An exposed phenylalanine, accompanied by two tyrosines and many serines, marks the binding site considered here on Aspergillus mitochondrial division protein 1. The binder is a nanobody, numbered sequentially along its chain rather than by an antibody scheme. All structures and outcomes below come from a structural model: they are plausible predictions, untested by experiment.

Target sequence: MQTLEGHSGSVSSVAFSGNGQLLASSPDDSTIKLWDAATGALKHTLEGHSDLVYSGAVYSVAFLGDGQLLASGSGDKTVKLWDIATGTLKYTLEGHSGTVFSVTFSGDGQLLASGSDDNTIKLWNTITGALKHNISTDRVATNIEFSEHLPLLTTNIGSFDIRNYYESFSTSSEKVAEVSLSADRWVTIQGQRELWLPPNYCPSSSTVKNSTIAFGSTSGRVAIIAFSVM

Starting nanobody: QVQLVESGGGLVRPGGSLRLSCAASGSGTPFHLMGWYRQAPGKQRELVARIYIDGTTEYADSVKGRFTISRDNAKNAVYLQMNSLKPEDTAVYYCNAFRHGIGVDMYWGQGTQVTVSS

This is the structural model for those sequences.
Amino acid sequence: MQTLEGHSGSVSSVAFSGNGQLLASSPDDSTIKLWDAATGALKHTLEGHSDLVYSGAVYSVAFLGDGQLLASGSGDKTVKLWDIATGTLKYTLEGHSGTVFSVTFSGDGQLLASGSDDNTIKLWNTITGALKHNISTDRVATNIEFSEHLPLLTTNIGSFDIRNYYESFSTSSEKVAEVSLSADRWVTIQGQRELWLPPNYCPSSSTVKNSTIAFGSTSGRVAIIAFSVM
Amino acid sequence: QVQLVESGGGLVRPGGSLRLSCAASGSGTPFHLMGWYRQAPGKQRELVARIYIDGTTEYADSVKGRFTISRDNAKNAVYLQMNSLKPEDTAVYYCNAFRHGIGVDMYWGQGTQVTVSS
């Protein structure tokens, strides 16, 4: 287990790049840190989500592909797209009138989805940053994911048909070990309890990629655990 | 499974006060963000106040100076002290909590009615 330090606030979101080589973490301090997942080396600190009244906190991060772009959703009501190689801001996507709680890319990278407490989900062109579609909702949509097999956007409040917003829809299929963190602080591999986390690792967020789990904590630490699947 | 339970709503005259309470059951870890939204008949649900795990607060403009949000992290509870109530504050008030988790990031209560009328 490797512990990464550098955030001054609670870590609210973590994500791996598609190949698992990069990890992004976001605390309540409006920054995003990019780490080499294997070595734990800090590669970039991304700054730009800011507001004088704490509303710049980053609630969601997502990578495009193997780490070409990162999307971030913030209490400053924007989505930002970052060039990972340079650590620089590429686009600020404006249009939400509330906190952006969730961002995610489609599997093929054509689309970016964002969910906000302004009661909308917005679909953006990933290359241009242009808004493609606005979905009105009656509740805040979170846990937004593009289906791997159907042209659907799945959320905590239902699924939405998004076929019309792809240039062409394609499916992808990848098989990875199932590593997860349960509410009772067990790391499970393929459903089996393998590692119990002690109380001083009180995670506030977690993510899994390529048999590796990362946690954010309220102390601002990020922990990475890699598992070998036999 | 997390369940948010609100209490403290009711009928009050203009200028009066109410204190809303909300506690989370079944929660293992603290929430990054807790808060209150409200929905009046025929309107969309709107943010009233939110409080971050470190105690930082945010308020809708319409309630600044009249409402105070607070939280008790040990009890996983959030409170809304509502003073100088006006008829336009009449709504169902919903407790809200956010953290990244397994499958569910945001939790809502069932709502408590606040009515301000003479």

At the start, binder L33 and F98 rest against that phenylalanine, target F101, and against target Y59, while binder R50 forms a salt bridge with target D117. Each variant is made from the running best, initially this design, and compared with it. Residues belong to the binder unless marked as the target's.

What do Y52→W and T56→W in CDR2 do alongside V104→H in CDR3?

Prediction: The modelled interface deteriorates sharply. Y52 and T56 originally lie against target Y54, and Y52 hydrogen-bonds to target Y59. Two tryptophans may crowd this patch, but the variant has no reliable pose to confirm it.

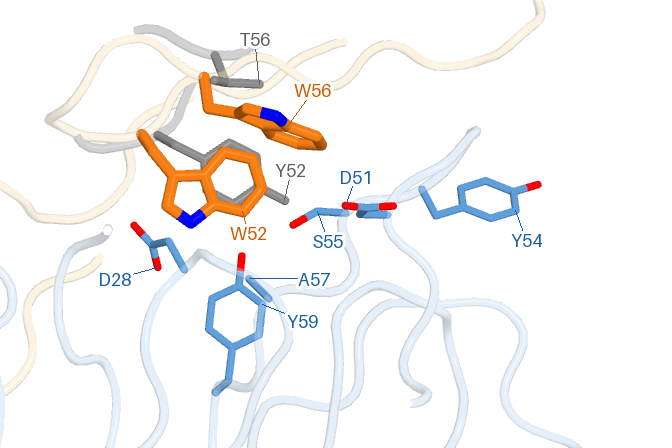
Y52→W and T56→W near target Y54 and Y59, with old side chains gray, new ones orange and target residues blue. The close-ups each come from a single predicted structure, whose polar contacts are dashed; some don't hold up in repeat predictions, and the text doesn't count them.

How does H32→S in CDR1 fare with T56→I and, in CDR3, F98→Y?

Prediction: It comes out behind. Shortening H32 could cost its contact with target S12, and Y98 brings a hydroxyl to an aromatic contact. The model cannot place this variant confidently, so both explanations are tentative.

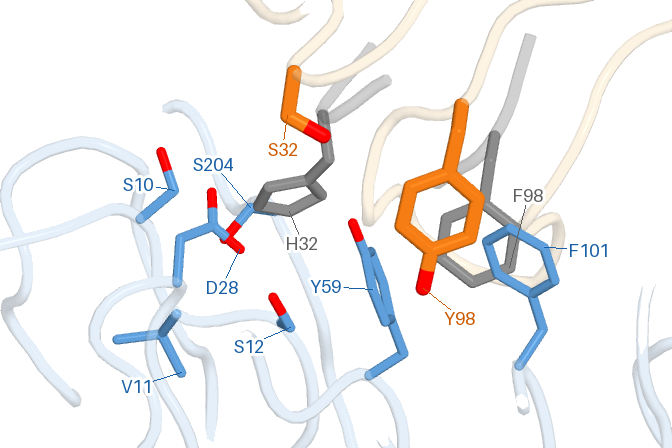
H32→S and F98→Y with target S12, Y59 and F101.

What follows from H32→L, V104→P and M106→P?

Prediction: Predicted binding is much weaker, and no dependable pose emerges. M106 normally nestles against target F101, V140 and T142. Proline lacks its reach, and two prolines may also distort CDR3.

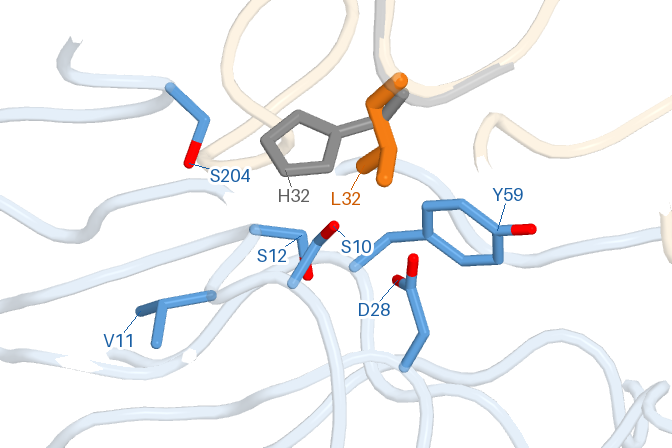
H32→L, overlaid on the earlier pose, near target S10, S12 and D28.

What if R50→A in CDR2 accompanies H100→T and I102→M in CDR3?

Prediction: The variant falls far behind. Alanine cannot keep the salt bridge to target D117 or the hydrogen bond to target T99. That is a plausible cost, although the pose is uncertain and the CDR3 changes may contribute.

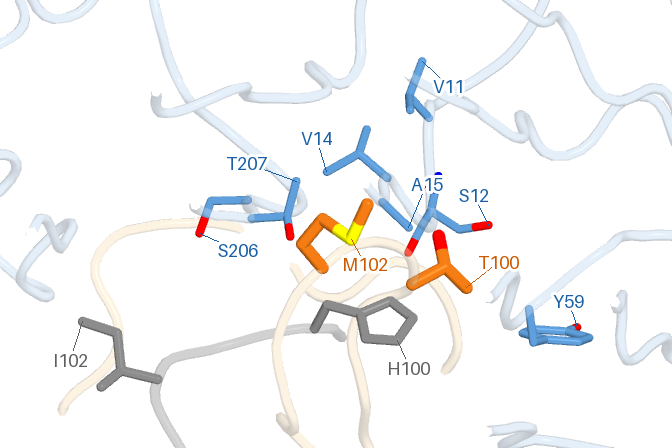
H100→T and I102→M, overlaid on the earlier pose, near target S12, Y59 and S206.

How do Y52→F and T56→G compare with the running best?

Prediction: The modelled interface improves, and both substitutions are carried forward. F52 gives up the hydrogen bond but fits against target D28, Y54, A57 and Y59. G56 largely withdraws from target Y54, which binder D54 now meets. Less bulk may let CDR2 settle more closely.

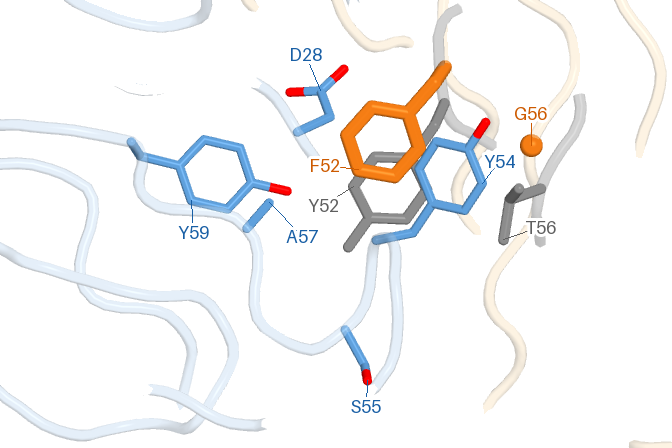
Y52→F and T56→G among target D28, Y54, A57 and Y59.

What happens with D54→Q in CDR2 and D105→N in CDR3?

Prediction: Predicted binding is weaker. Q54 removes a negative charge near target D28 but loses the hydrogen bond and packing with target Y54, which may outweigh that relief. Position 105 hydrogen-bonds to target N143 both before and after.

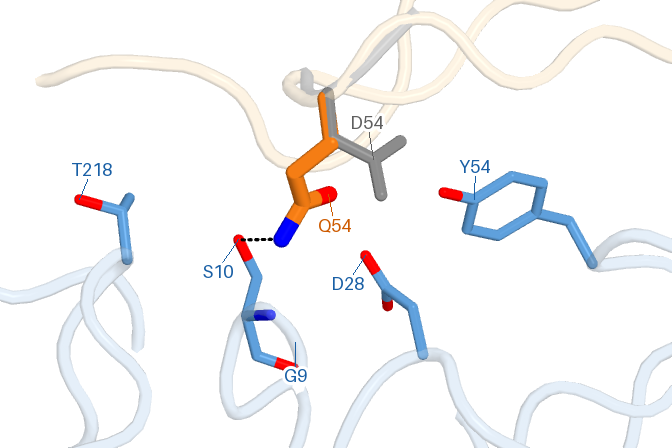
D54→Q near target D28 and Y54, with the old binder overlaid on the new pose.

Where do I53→L in CDR2, F98→I and H100→I leave the design?

Prediction: It comes out about level, and the running best stands. I98 keeps target F101 but loses target Y59, which I100 picks up. Likewise, V104 reaches target F101 as L33 leaves it, while L53 makes no lasting contact. Gains and losses seem to cancel.

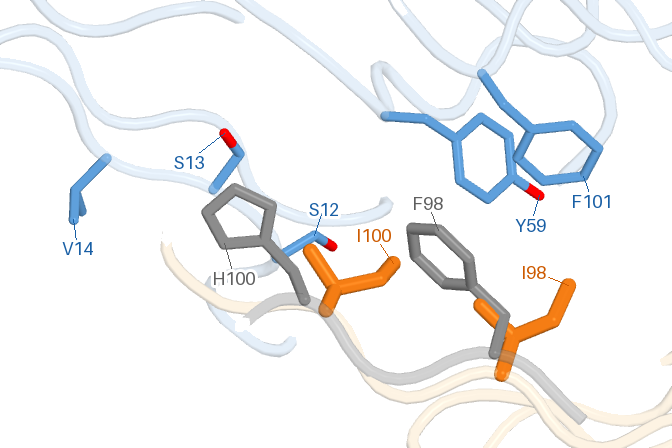
H100→I and F98→I beside target S12, Y59 and F101.

What comes of pairing I53→D with V104→L?

Prediction: The modelled interface deteriorates. D53 hydrogen-bonds to target S10, L104 meets target F101, and H100 gains bonds to the target backbone. However, L33, F52 and G103 lose their contacts with target F101, Y59 and N143, respectively, apparently a poor exchange.

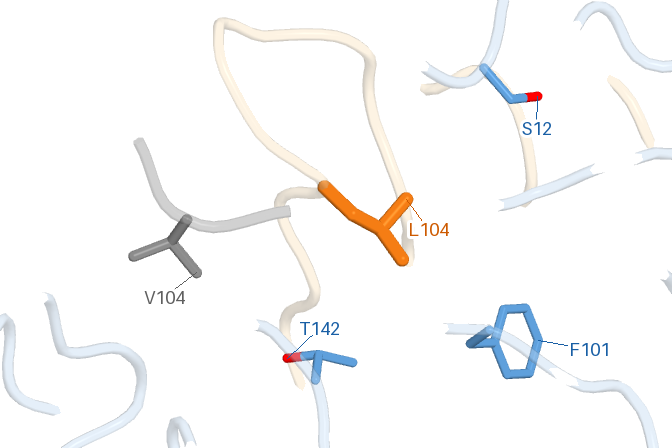
V104→L near target F101 and T142, with the old binder overlaid on the new pose.

And what of D54→N, H100→R and V104→L together?

Prediction: Predicted binding is stronger, and all three enter the running best. Where H100 simply leans on target S13, R100 also reaches target S60 and hydrogen-bonds to the backbone of target Y59, F101 and S206, the last through its own backbone. N54 and L104 only graze the target. Arginine, long and rich in hydrogen-bond donors, is a likely contributor, though it is not tested alone.

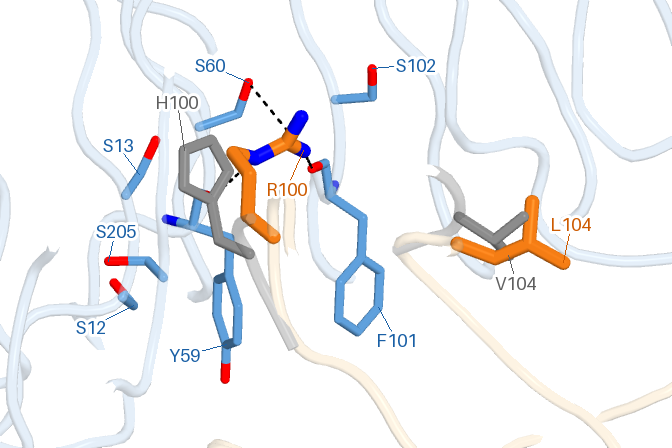
H100→R and V104→L near target Y59, S60 and F101, with the old binder overlaid on the new pose.

What is the effect of L33→I in CDR1 with I53→D and E58→S in CDR2?

Prediction: This variant comes out far behind. I33 retains target Y59 but loses target F101, and S58 drops a hydrogen bond to the backbone of target S55. D53 trades packing against target T218 for a position near the like-charged target D28. Each change could hurt.

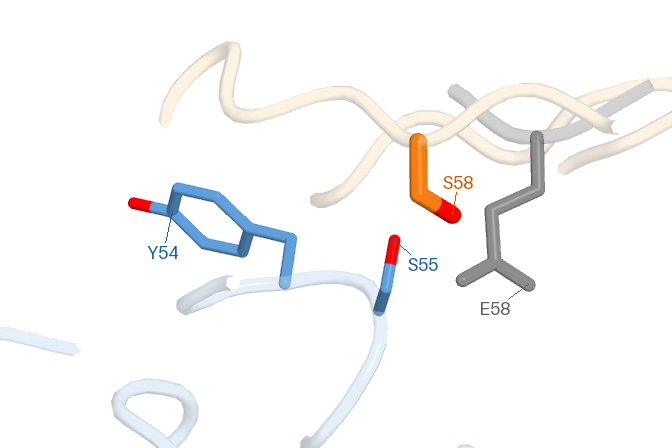
E58→S beside target Y54 and S55.

How does the design respond to F52→L, G56→S and R100→T?

Prediction: Predicted binding is far weaker. L52 keeps only target D28, and T100 replaces arginine's network with a bond to the backbone of target S12. S56 touches target Y54, seemingly too little to offset the lost ring and reach.

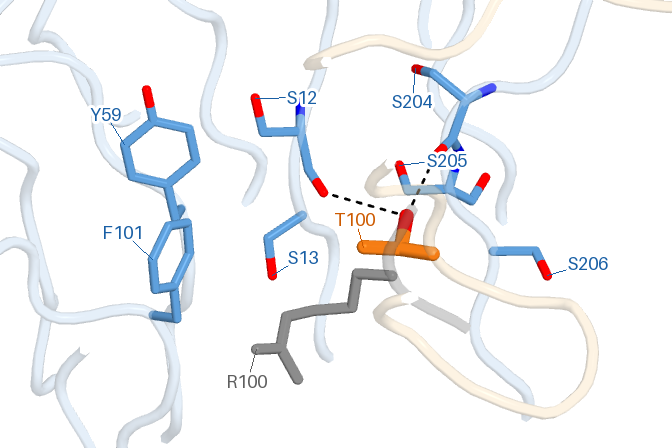
R100→T among target S12, Y59, F101 and S206.

What does T29→F in CDR1 do in combination with F52→H and N54→D?

Prediction: The variant comes out ahead and becomes the running best. T29 touches target P203 and forms a backbone bond with target A183; F29 spreads across target L181, A183, R185, L197 and P203, a largely nonpolar patch that should suit a ring. H52 and D54 restore hydrogen bonds to target Y59 and Y54, respectively, so the credit may be shared.

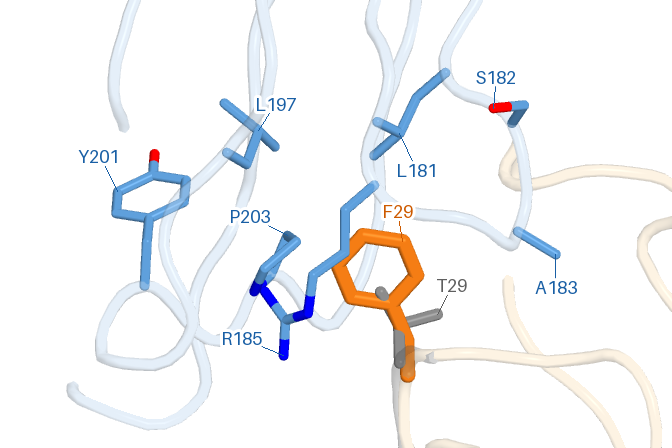
T29→F with target L181, A183, R185, L197 and P203.

What results from F29→I, L104→I and M106→F?

Prediction: The modelled interface deteriorates badly. The pose shifts, with I29 leaving the ring's patch for target C202 and T218, and H32 losing its bonds to target S10 and D28. F106 keeps methionine's partners and position 104 has little contact to lose, so suspicion falls mainly on position 29.

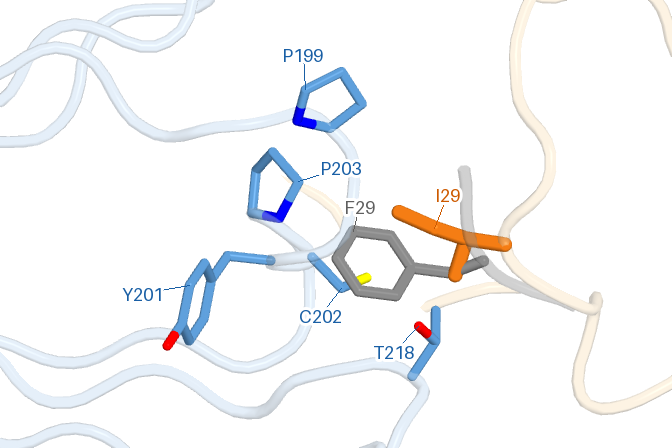
F29→I near target C202, P203 and T218, with the old binder overlaid on the new pose.

How do S27→N and L33→R, both in CDR1, fare?

Prediction: They fall far behind, with no trustworthy pose. S27 only brushes target A183, whereas L33 sits against target Y59 and F101. Burying a long, charged side chain there is the likelier problem.

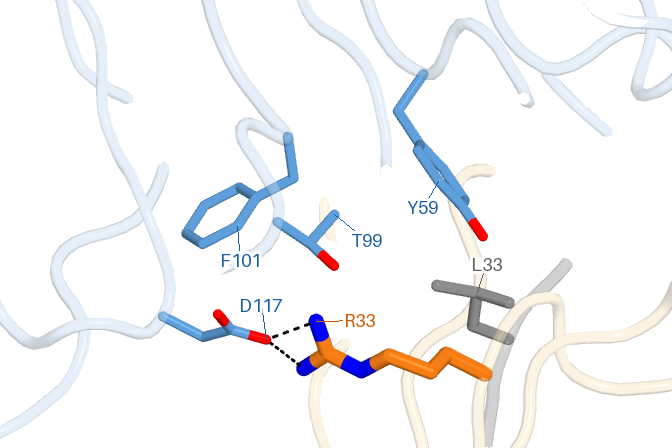
L33→R near target Y59, F101 and D117.

What if CDR3 receives F98→L, R100→H and L104→V?

Prediction: Predicted binding is much weaker. L98 loses target Y59, and H100 sits by target S12, S204 and S205 without arginine's bonds to target Y59, S60 and F101. V104 gains target T142 and N143, apparently without compensating.

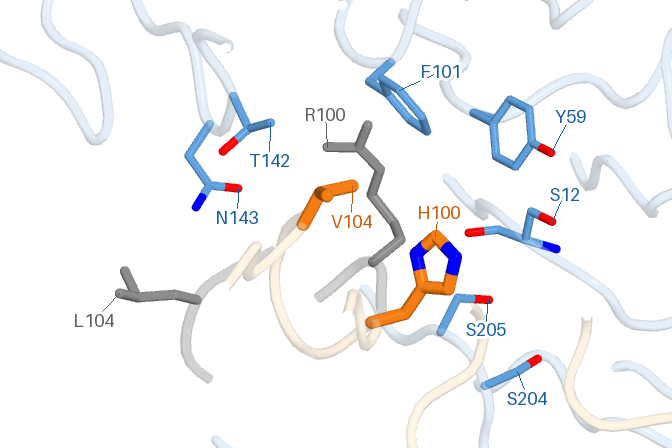
R100→H and L104→V with target S12, Y59, T142 and N143.

Where do H32→Y, H52→Y and F98→L lead?

Prediction: The modelled interface deteriorates greatly. Y32 loses histidine's bonds to target S10 and D28, and L98 again lacks target Y59, although Y52 still holds target Y54 and Y59. The pose shifts and F29 loses much of its patch, perhaps because tyrosine is too large at position 32.

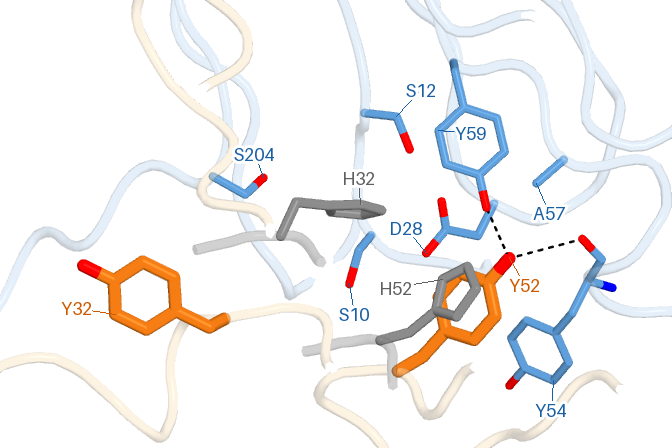
H52→Y and H32→Y near target S10, D28, Y54 and Y59.

The overall best carries T29→F, Y52→H, T56→G, H100→R and V104→L, and comes out far ahead of the start in the prediction, with a confidently modelled interface.

Final nanobody: QVQLVESGGGLVRPGGSLRLSCAASGSGFPFHLMGWYRQAPGKQRELVARIHIDGGTEYADSVKGRFTISRDNAKNAVYLQMNSLKPEDTAVYYCNAFRRGIGLDMYWGQGTQVTVSS

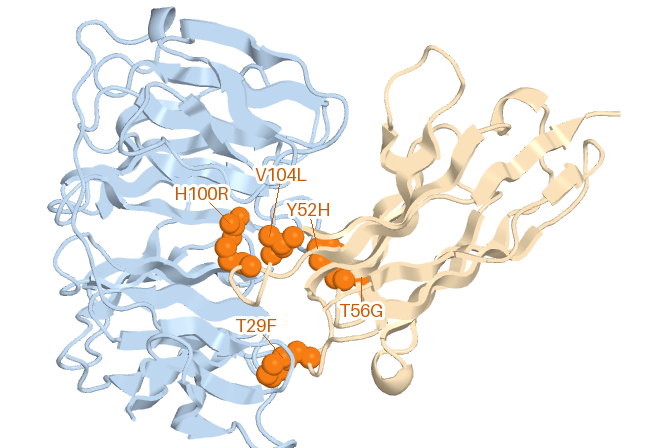
The final complex, with the target pale blue, the binder pale orange and side chains that differ from the start as orange spheres.

Because substitutions always come in groups here, preferences at single positions are inferences. The predictions favor a hydrophobic core, with L33 and F98 against target Y59 and F101, and M106 against target F101, V140 and T142. Around it they favor an aromatic ring at 29 for the patch near target L181 and P203, arginine at 100 to reach the target backbone, and a modest ring at 52 paired with glycine at 56. Polar support comes from H32 at target S10 and D28, D54 at target Y54, and Y37 and R50 at target D117.

The predictions argue against replacing H32 or L33, putting aspartate at 53, or adding paired tryptophans to CDR2 or prolines to CDR3. New contacts tend not to help when they displace packing against target Y59 and F101.